# Substitutions in a minibinder against a MaoC-like domain-containing protein

The target is a MaoC-like domain-containing protein from Mycobacteriales.

Target sequence: MNATPPSPSVYAEDFTPGQIHKLGDHTVSKAELVDFATRWDAQWFHIDEDAANQGHFRGLIASGVHTIAIAQRLLTQTMLNQWAVIAGLGFDKVRFPAPVRPGNVLTGTAQIAEITLDGTRGRVKIEMRLTDQDDHTVLYAELTIVMWQREQATTPSGGFN

Starting binder sequence: SGSIAKILEALKKVASPETVKVVEELLNAMLKTKDEDEKEGLFDNISQILFSIYMDDKKIQKQIQEIVTADFEDPSLSAETIIAAFAKIVSN

The two are predicted to dock like this:
Amino acid sequence: MNATPPSPSVYAEDFTPGQIHKLGDHTVSKAELVDFATRWDAQWFHIDEDAANQGHFRGLIASGVHTIAIAQRLLTQTMLNQWAVIAGLGFDKVRFPAPVRPGNVLTGTAQIAEITLDGTRGRVKIEMRLTDQDDHTVLYAELTIVMWQREQATTPSGGFN
Amino acid sequence: SGSIAKILEALKKVASPETVKVVEELLNAMLKTKDEDEKEGLFDNISQILFSIYMDDKKIQKQIQEIVTADFEDPSLSAETIIAAFAKIVSN
């Protein structure tokens, strides 16, 4: 299989602060929720349904790490794969205001909050939200991505020996 | 504030003593901390427990929806609005 770097269609200067992008949906099955937590965050209220039903969350809830992963998947599939991404700089804030339960349908949005351009690169701050089918916010996250500007999305140098 | 005492009073009517104790300890931790990020995290922990009760109790769902619709500028449920709405259950 021949792998070449993908040709992006979106660069740092293409955004306007305040833009809101829809990321699509993801349904969280019980199997997915328990499988993720069993591997990555095996706390009792994420994996033991009988105990969780008797606990303060009154049932299984998804790991917060799983909820972040869902948001990242939706963002990657709908946006990041088309962007001239250099790297992620990390998350500045992550909040989990409402729980995610088995069967929840999560809808994602990404809002462009800030753009800082230096002539070659841009730092793009994104506010990500996941809401459930009843419009409860289950995730708010701030993510910063470093991207190329179009004139500096380099052309390979010619003339190597 | 008075909202905190009212939340605990409302919870004693609808949640197990163990759940009330968990929420009380989260509230106490939230009042003690000077770290704003920790305070937000503790606030969200309380919100998740209140959402869990809300999601399981049709009577509470109806009461919260009525309060949020009648008394709040933005009727959507958030961490802030569900906590404030729970505090109002006891008042009304």

All structures and binding outcomes below are computed predictions, not measurements.

1. Y54M, made in the starting design, which serves as the reference, decreases predicted affinity. The tyrosine, in binder helix 3, only grazes target H136, and methionine does the same. The contacts do not explain the loss, and Y54 stays.

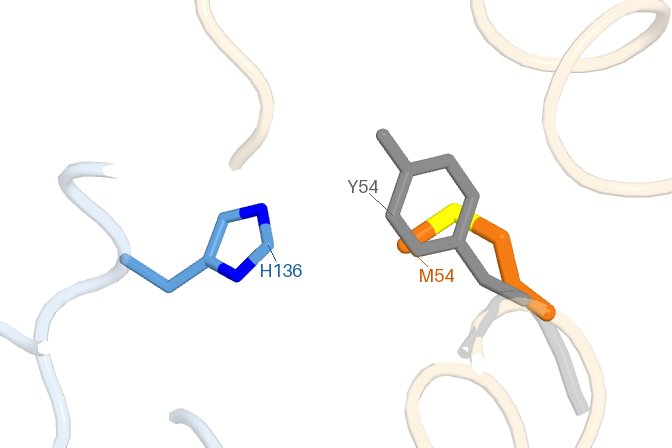
Y54M beside target H136, with the old side chain in gray, the new one in orange and the target in blue. Only one of the repeated predictions is pictured each time, with dashes for its possible hydrogen bonds; the text counts only contacts that most of the models share.

2. S52D is predicted to be very harmful. In the reference, this helix 3 serine rests against target F57 and hydrogen-bonds to that residue's backbone, while its own backbone bonds to target R101. The mutant cannot be placed reliably on the target. Aspartate is larger and lacks a hydroxyl donor, so it may fit poorly this close to the target's main chain.

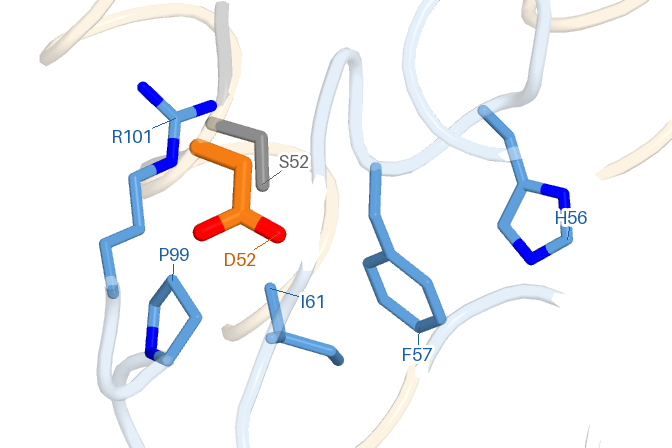
S52D laid onto the reference pose, with target H56, F57, I61, P99 and R101.

3. With S52W, predicted binding is greatly reduced. No dependable binding mode emerges to replace the one in which serine meets target F57 and R101. An indole could in principle stack on a phenylalanine, but there is probably too little room for it here. The reference keeps S52.

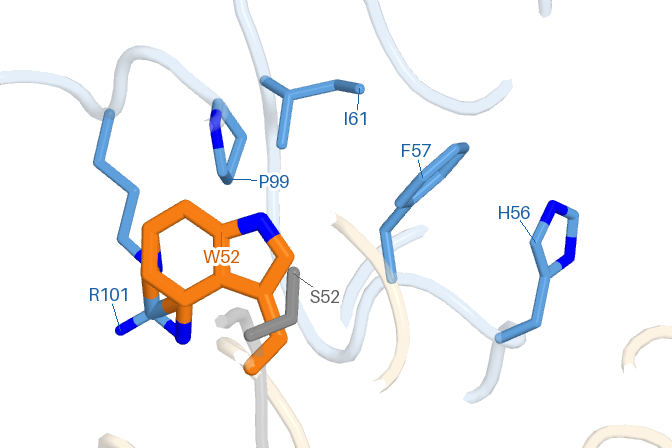
S52W among target H56, F57, I61, P99 and R101.

4. D44E sharply decreases predicted affinity. The aspartate, in binder helix 3, lies along target R95, F96 and P97, forming a salt bridge with R95 and a hydrogen bond to the F96 backbone. With glutamate, the binder's placement becomes uncertain. Since the charge is the same, the extra methylene is the likely problem, perhaps because it moves the carboxylate away from its best position.

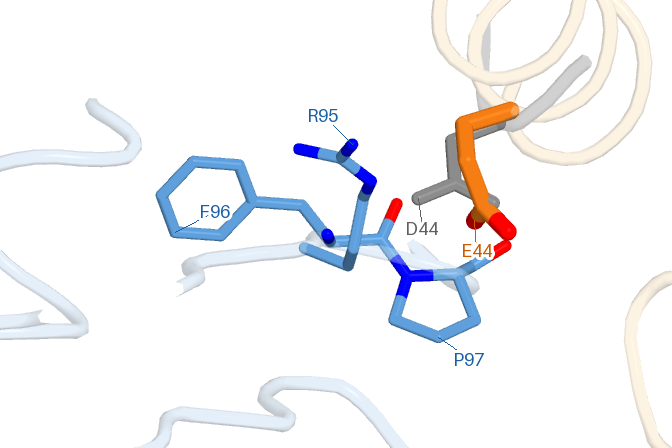
D44E next to target R95, F96 and P97.

5. D56W is predicted to be strongly harmful. Binder D56 sits in the loop after helix 3 and forms salt bridges with target R58 and R101. Tryptophan can form neither, and the mutant has no well-defined position on the target. Lost charge, added bulk or both could be responsible.

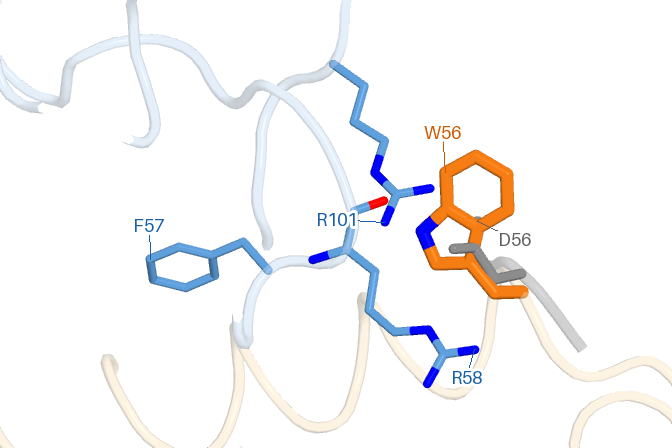
D56W superimposed on the reference pose, with target F57, R58 and R101.

6. Predicted binding is much reduced by D56Y. The acid that pairs with target R58 and R101 is again removed, and the modelled complex is again unreliable. Tyrosine offers a hydroxyl, but a neutral aromatic side chain appears to be a poor substitute for a carboxylate near these arginines. D56 is retained.

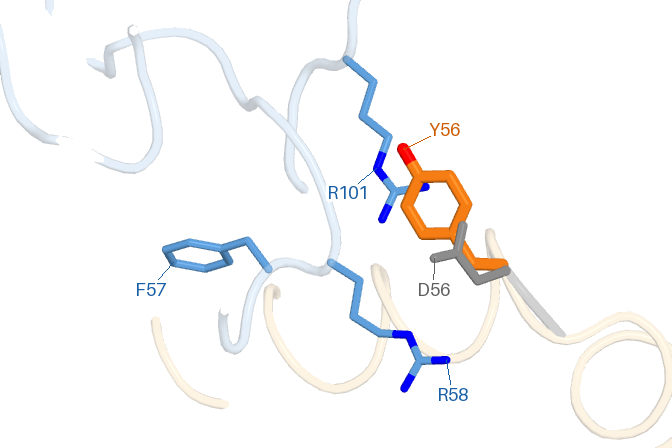
D56Y laid onto the reference pose, with target F57, R58 and R101.

7. S52N causes a large decrease in predicted affinity. Whereas serine fits against target F57 and R101, asparagine leaves the binder without a trustworthy pose, although it is neutral and can donate hydrogen bonds. Aspartate, tryptophan and asparagine are all larger than serine, which suggests that space is the shared limitation. The starting design remains the reference.

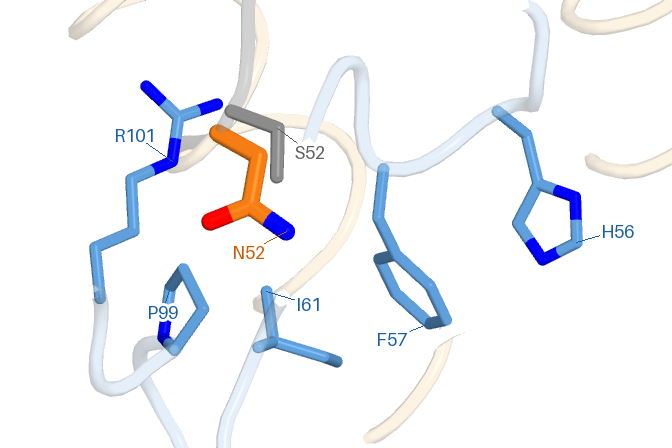
S52N overlaid on the reference pose, with target H56, F57, I61, P99 and R101.

8. Q48D+I53D+L77N improves predicted binding and becomes the reference. In binder helix 3, Q48 touches target F96, A98 and P99 and hydrogen-bonds to the F96 backbone, whereas the shorter D48 touches target F57, A98 and P99 and bonds to the A98 backbone. On the same helix, I53 hardly reaches target R58, but D53 lies against it and forms a salt bridge. Binder loop residue L77 leans on target H136, while N77 has no lasting partner.

The binder also shifts. Its S52 gains a hydrogen bond to target R101, and its Q65 meets target H136 and bonds to the backbone of target T137. Binder D44 loses touch with target P97, as does binder M55 with target P99 and R101. The new charge pair is a plausible contributor, but this mutant cannot separate the three substitutions.

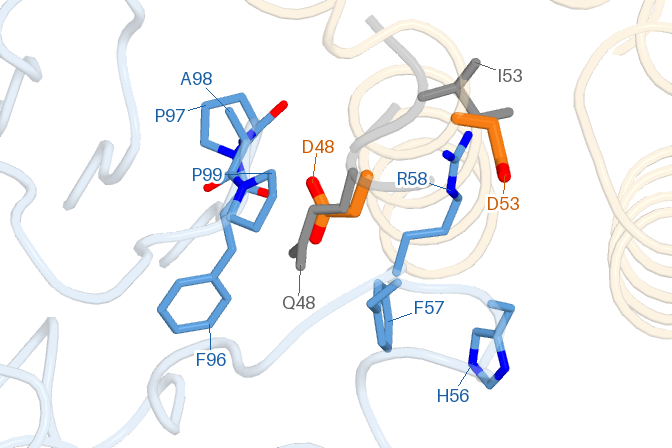
Q48D and I53D with target H56, F57, R58, F96, P97, A98 and P99.

9. F43G+F51L+E73D is predicted to be very harmful and is not kept. In helix 3 of the reference, F43 only brushes target R95, while F51 covers target A98, P99 and H136. Binder E73, in helix 4, pairs with target R129 but also lies near the like charge of target E127. The mutant yields no credible docked arrangement. Glycine may destabilize the helix, leucine may cover less surface, and aspartate may fall short of the arginine, but none can be singled out.

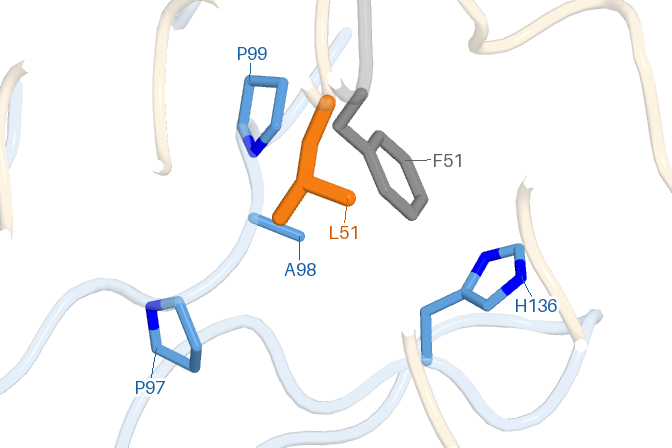
F51L laid onto the reference pose, with target P97, A98, P99 and H136.

10. Predicted affinity increases with D48Q. The restored glutamine keeps the contacts with target F57, A98 and P99 and moves the hydrogen bond from the A98 backbone back to that of F96. Binder D44 and F51 regain target P97, binder E40 adds a salt bridge to target R95, and binder E73 leaves both target E127 and R129. A longer, neutral amide seems to suit this stretch of backbone better. The mutant becomes the reference, carrying only I53D+L77N relative to the start, so that pair is predicted to be helpful without Q48D.

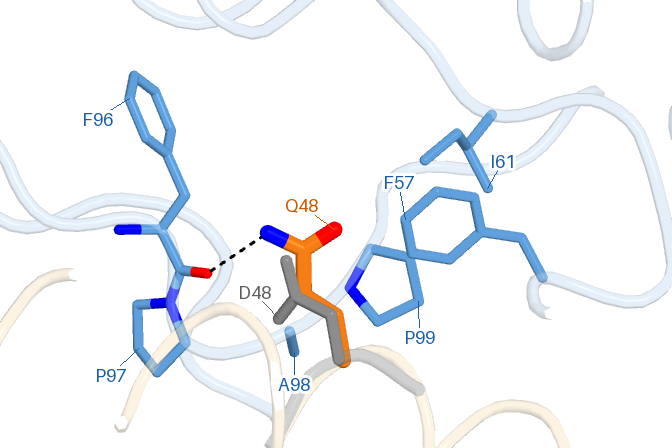
D48Q with target F57, I61, F96, P97, A98 and P99.

11. F51V reduces predicted binding. The phenylalanine spans target P97, A98, P99 and H136, whereas valine reaches only P99, and binder Q48 also loses target F57. Added contact between binder D53 and target R58, and hydrogen bonds between binder Q61 and target H136, do not make up the difference. This patch probably needs the breadth of the ring, and F51 stays.

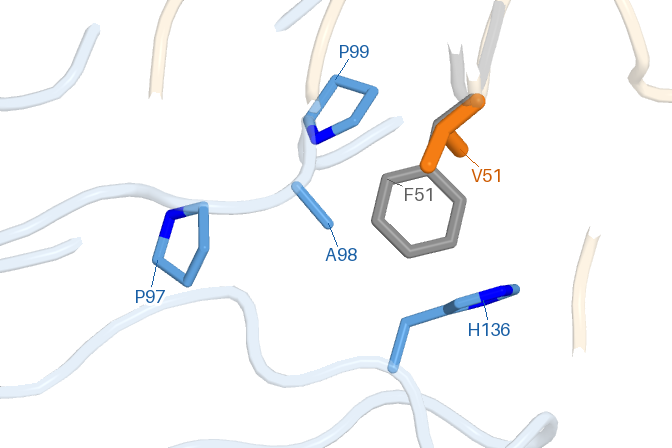
F51V facing target P97, A98, P99 and H136.

12. For E40M+D44E+Q65H, predicted affinity decreases steeply. In binder helix 3, M40 still touches target R95 but lacks the salt bridges that E40 makes with target K93 and R95. Binder E44 keeps the salt bridge to target R95 and the bond to the F96 backbone, yet no longer nestles against F96 and P97. In helix 4, H65 preserves the glutamine's interactions with target H136 and T137 and adds close contact with T137. Elsewhere, binder F51 loses target P97, and binder D71 loses its salt bridge to target R95. D44E is suspect given mutant 4, but the lost charge pairs may matter too. The reference is unchanged.

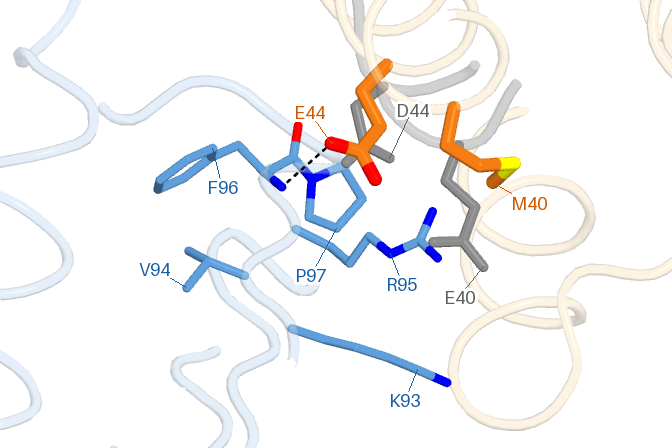
D44E and E40M with target K93, V94, R95, F96 and P97.

13. T19V is predicted to be harmful. Threonine and valine, similar in shape, both rest on target H56 from binder helix 2, so the local contact offers no explanation. Farther away, binder D44 and F51 lose target P97, and binder E40 loses its salt bridge to target R95. Binder Q65 settles against target T137, and binder E73 returns to target E127 and R129. Removing the hydroxyl may alter how the binder sits. T19 is kept.

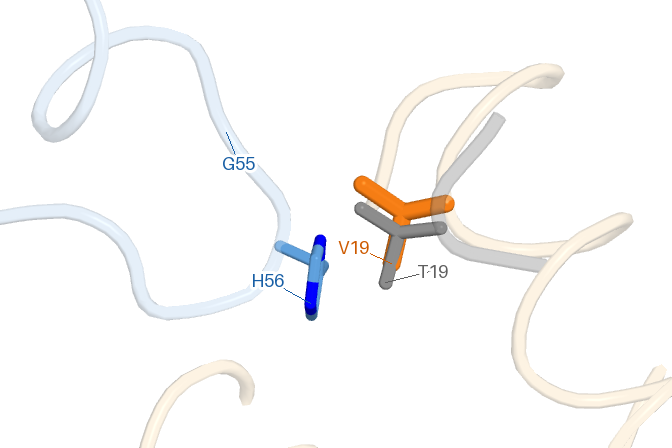
T19V beside target G55 and H56.

14. F72S greatly reduces predicted binding and is set aside. From binder helix 4, the phenylalanine lies against target R95, P97 and Y140, while serine makes only glancing contact with R95. The salt bridge from binder E40 to target R95 disappears, as do the contacts of binder F51 with target P97 and binder Q61 with target H136, although binder D53 gains contact with target R58. A small polar side chain probably leaves this surface poorly filled.

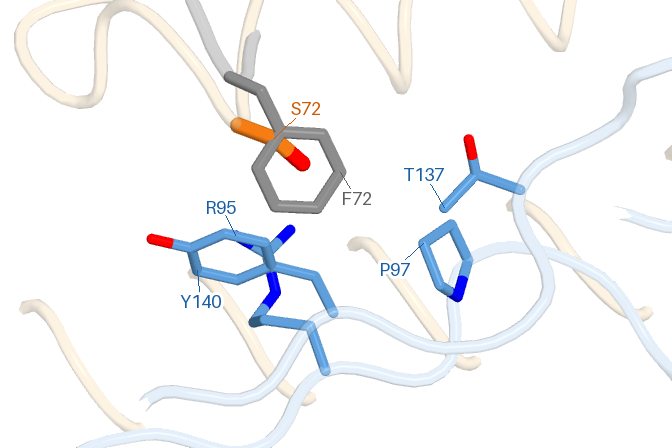
F72S with target R95, P97, T137 and Y140.

15. F72I increases predicted affinity and becomes the reference. Isoleucine keeps the contact with target Y140 but gives up those with target R95 and P97, and binder M55 loses touch with target R58. These losses do not explain the gain. Taken with F72S, the result suggests that the position needs a hydrophobic side chain able to reach target Y140, though not necessarily a ring.

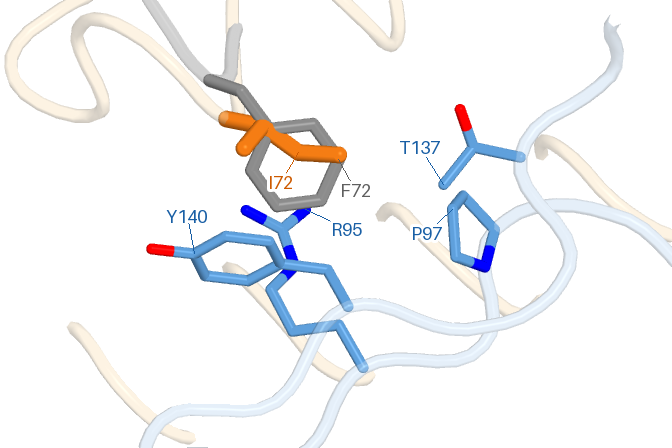
F72I with target R95, P97, T137 and Y140.

The best design of the series carries I53D+F72I+L77N. Its predicted binding is greatly improved over the start, and its interface is modelled with confidence.

Final binder sequence: SGSIAKILEALKKVASPETVKVVEELLNAMLKTKDEDEKEGLFDNISQILFSDYMDDKKIQKQIQEIVTADIEDPSNSAETIIAAFAKIVSN

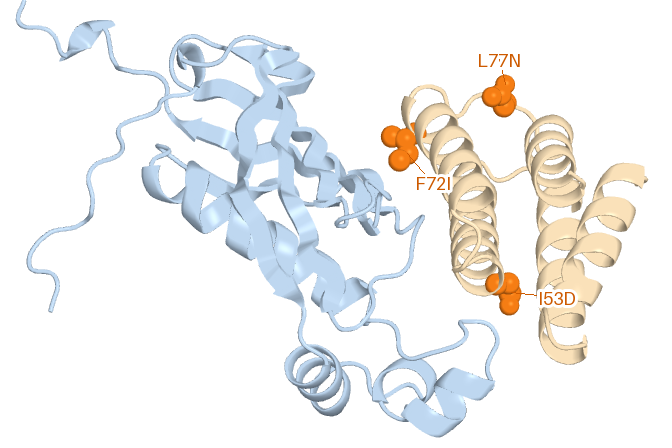
The whole final complex, with the target in pale blue, the binder in pale orange and the side chains that differ from the start as orange spheres.

The predictions favor a binder that lays helix 3 across the target loops containing H56 to R58 and F96 to R101. Its hydrogen bonds to the target backbone appear sensitive to side-chain length: aspartate is preferred to glutamate at binder position 44, glutamine to aspartate at 48, and serine to every larger residue tried at 52. Binder F51 supplies a broad ring over target P97 to P99 and H136. Binder S47, I49, Q61, Q65 and V68 add contacts, though none is tested alone.

Around this core, the predictions favor acids facing the target's basic residues, with binder E40 at target K93, binder D44 and D71 at target R95, and binder D53 at target R58. The benefit of D53 is seen only together with N77. Binder position 72 does best with isoleucine against target Y140, and binder T19 and Y54 are preferred to their tested replacements for less clear reasons. The predictions argue against enlarging binder residues 44 or 52, shrinking 51, or making 72 small and polar. They also disfavor aromatic replacements for binder D56, although this is tested only in the starting design, and that residue's salt bridges are absent from the final interface.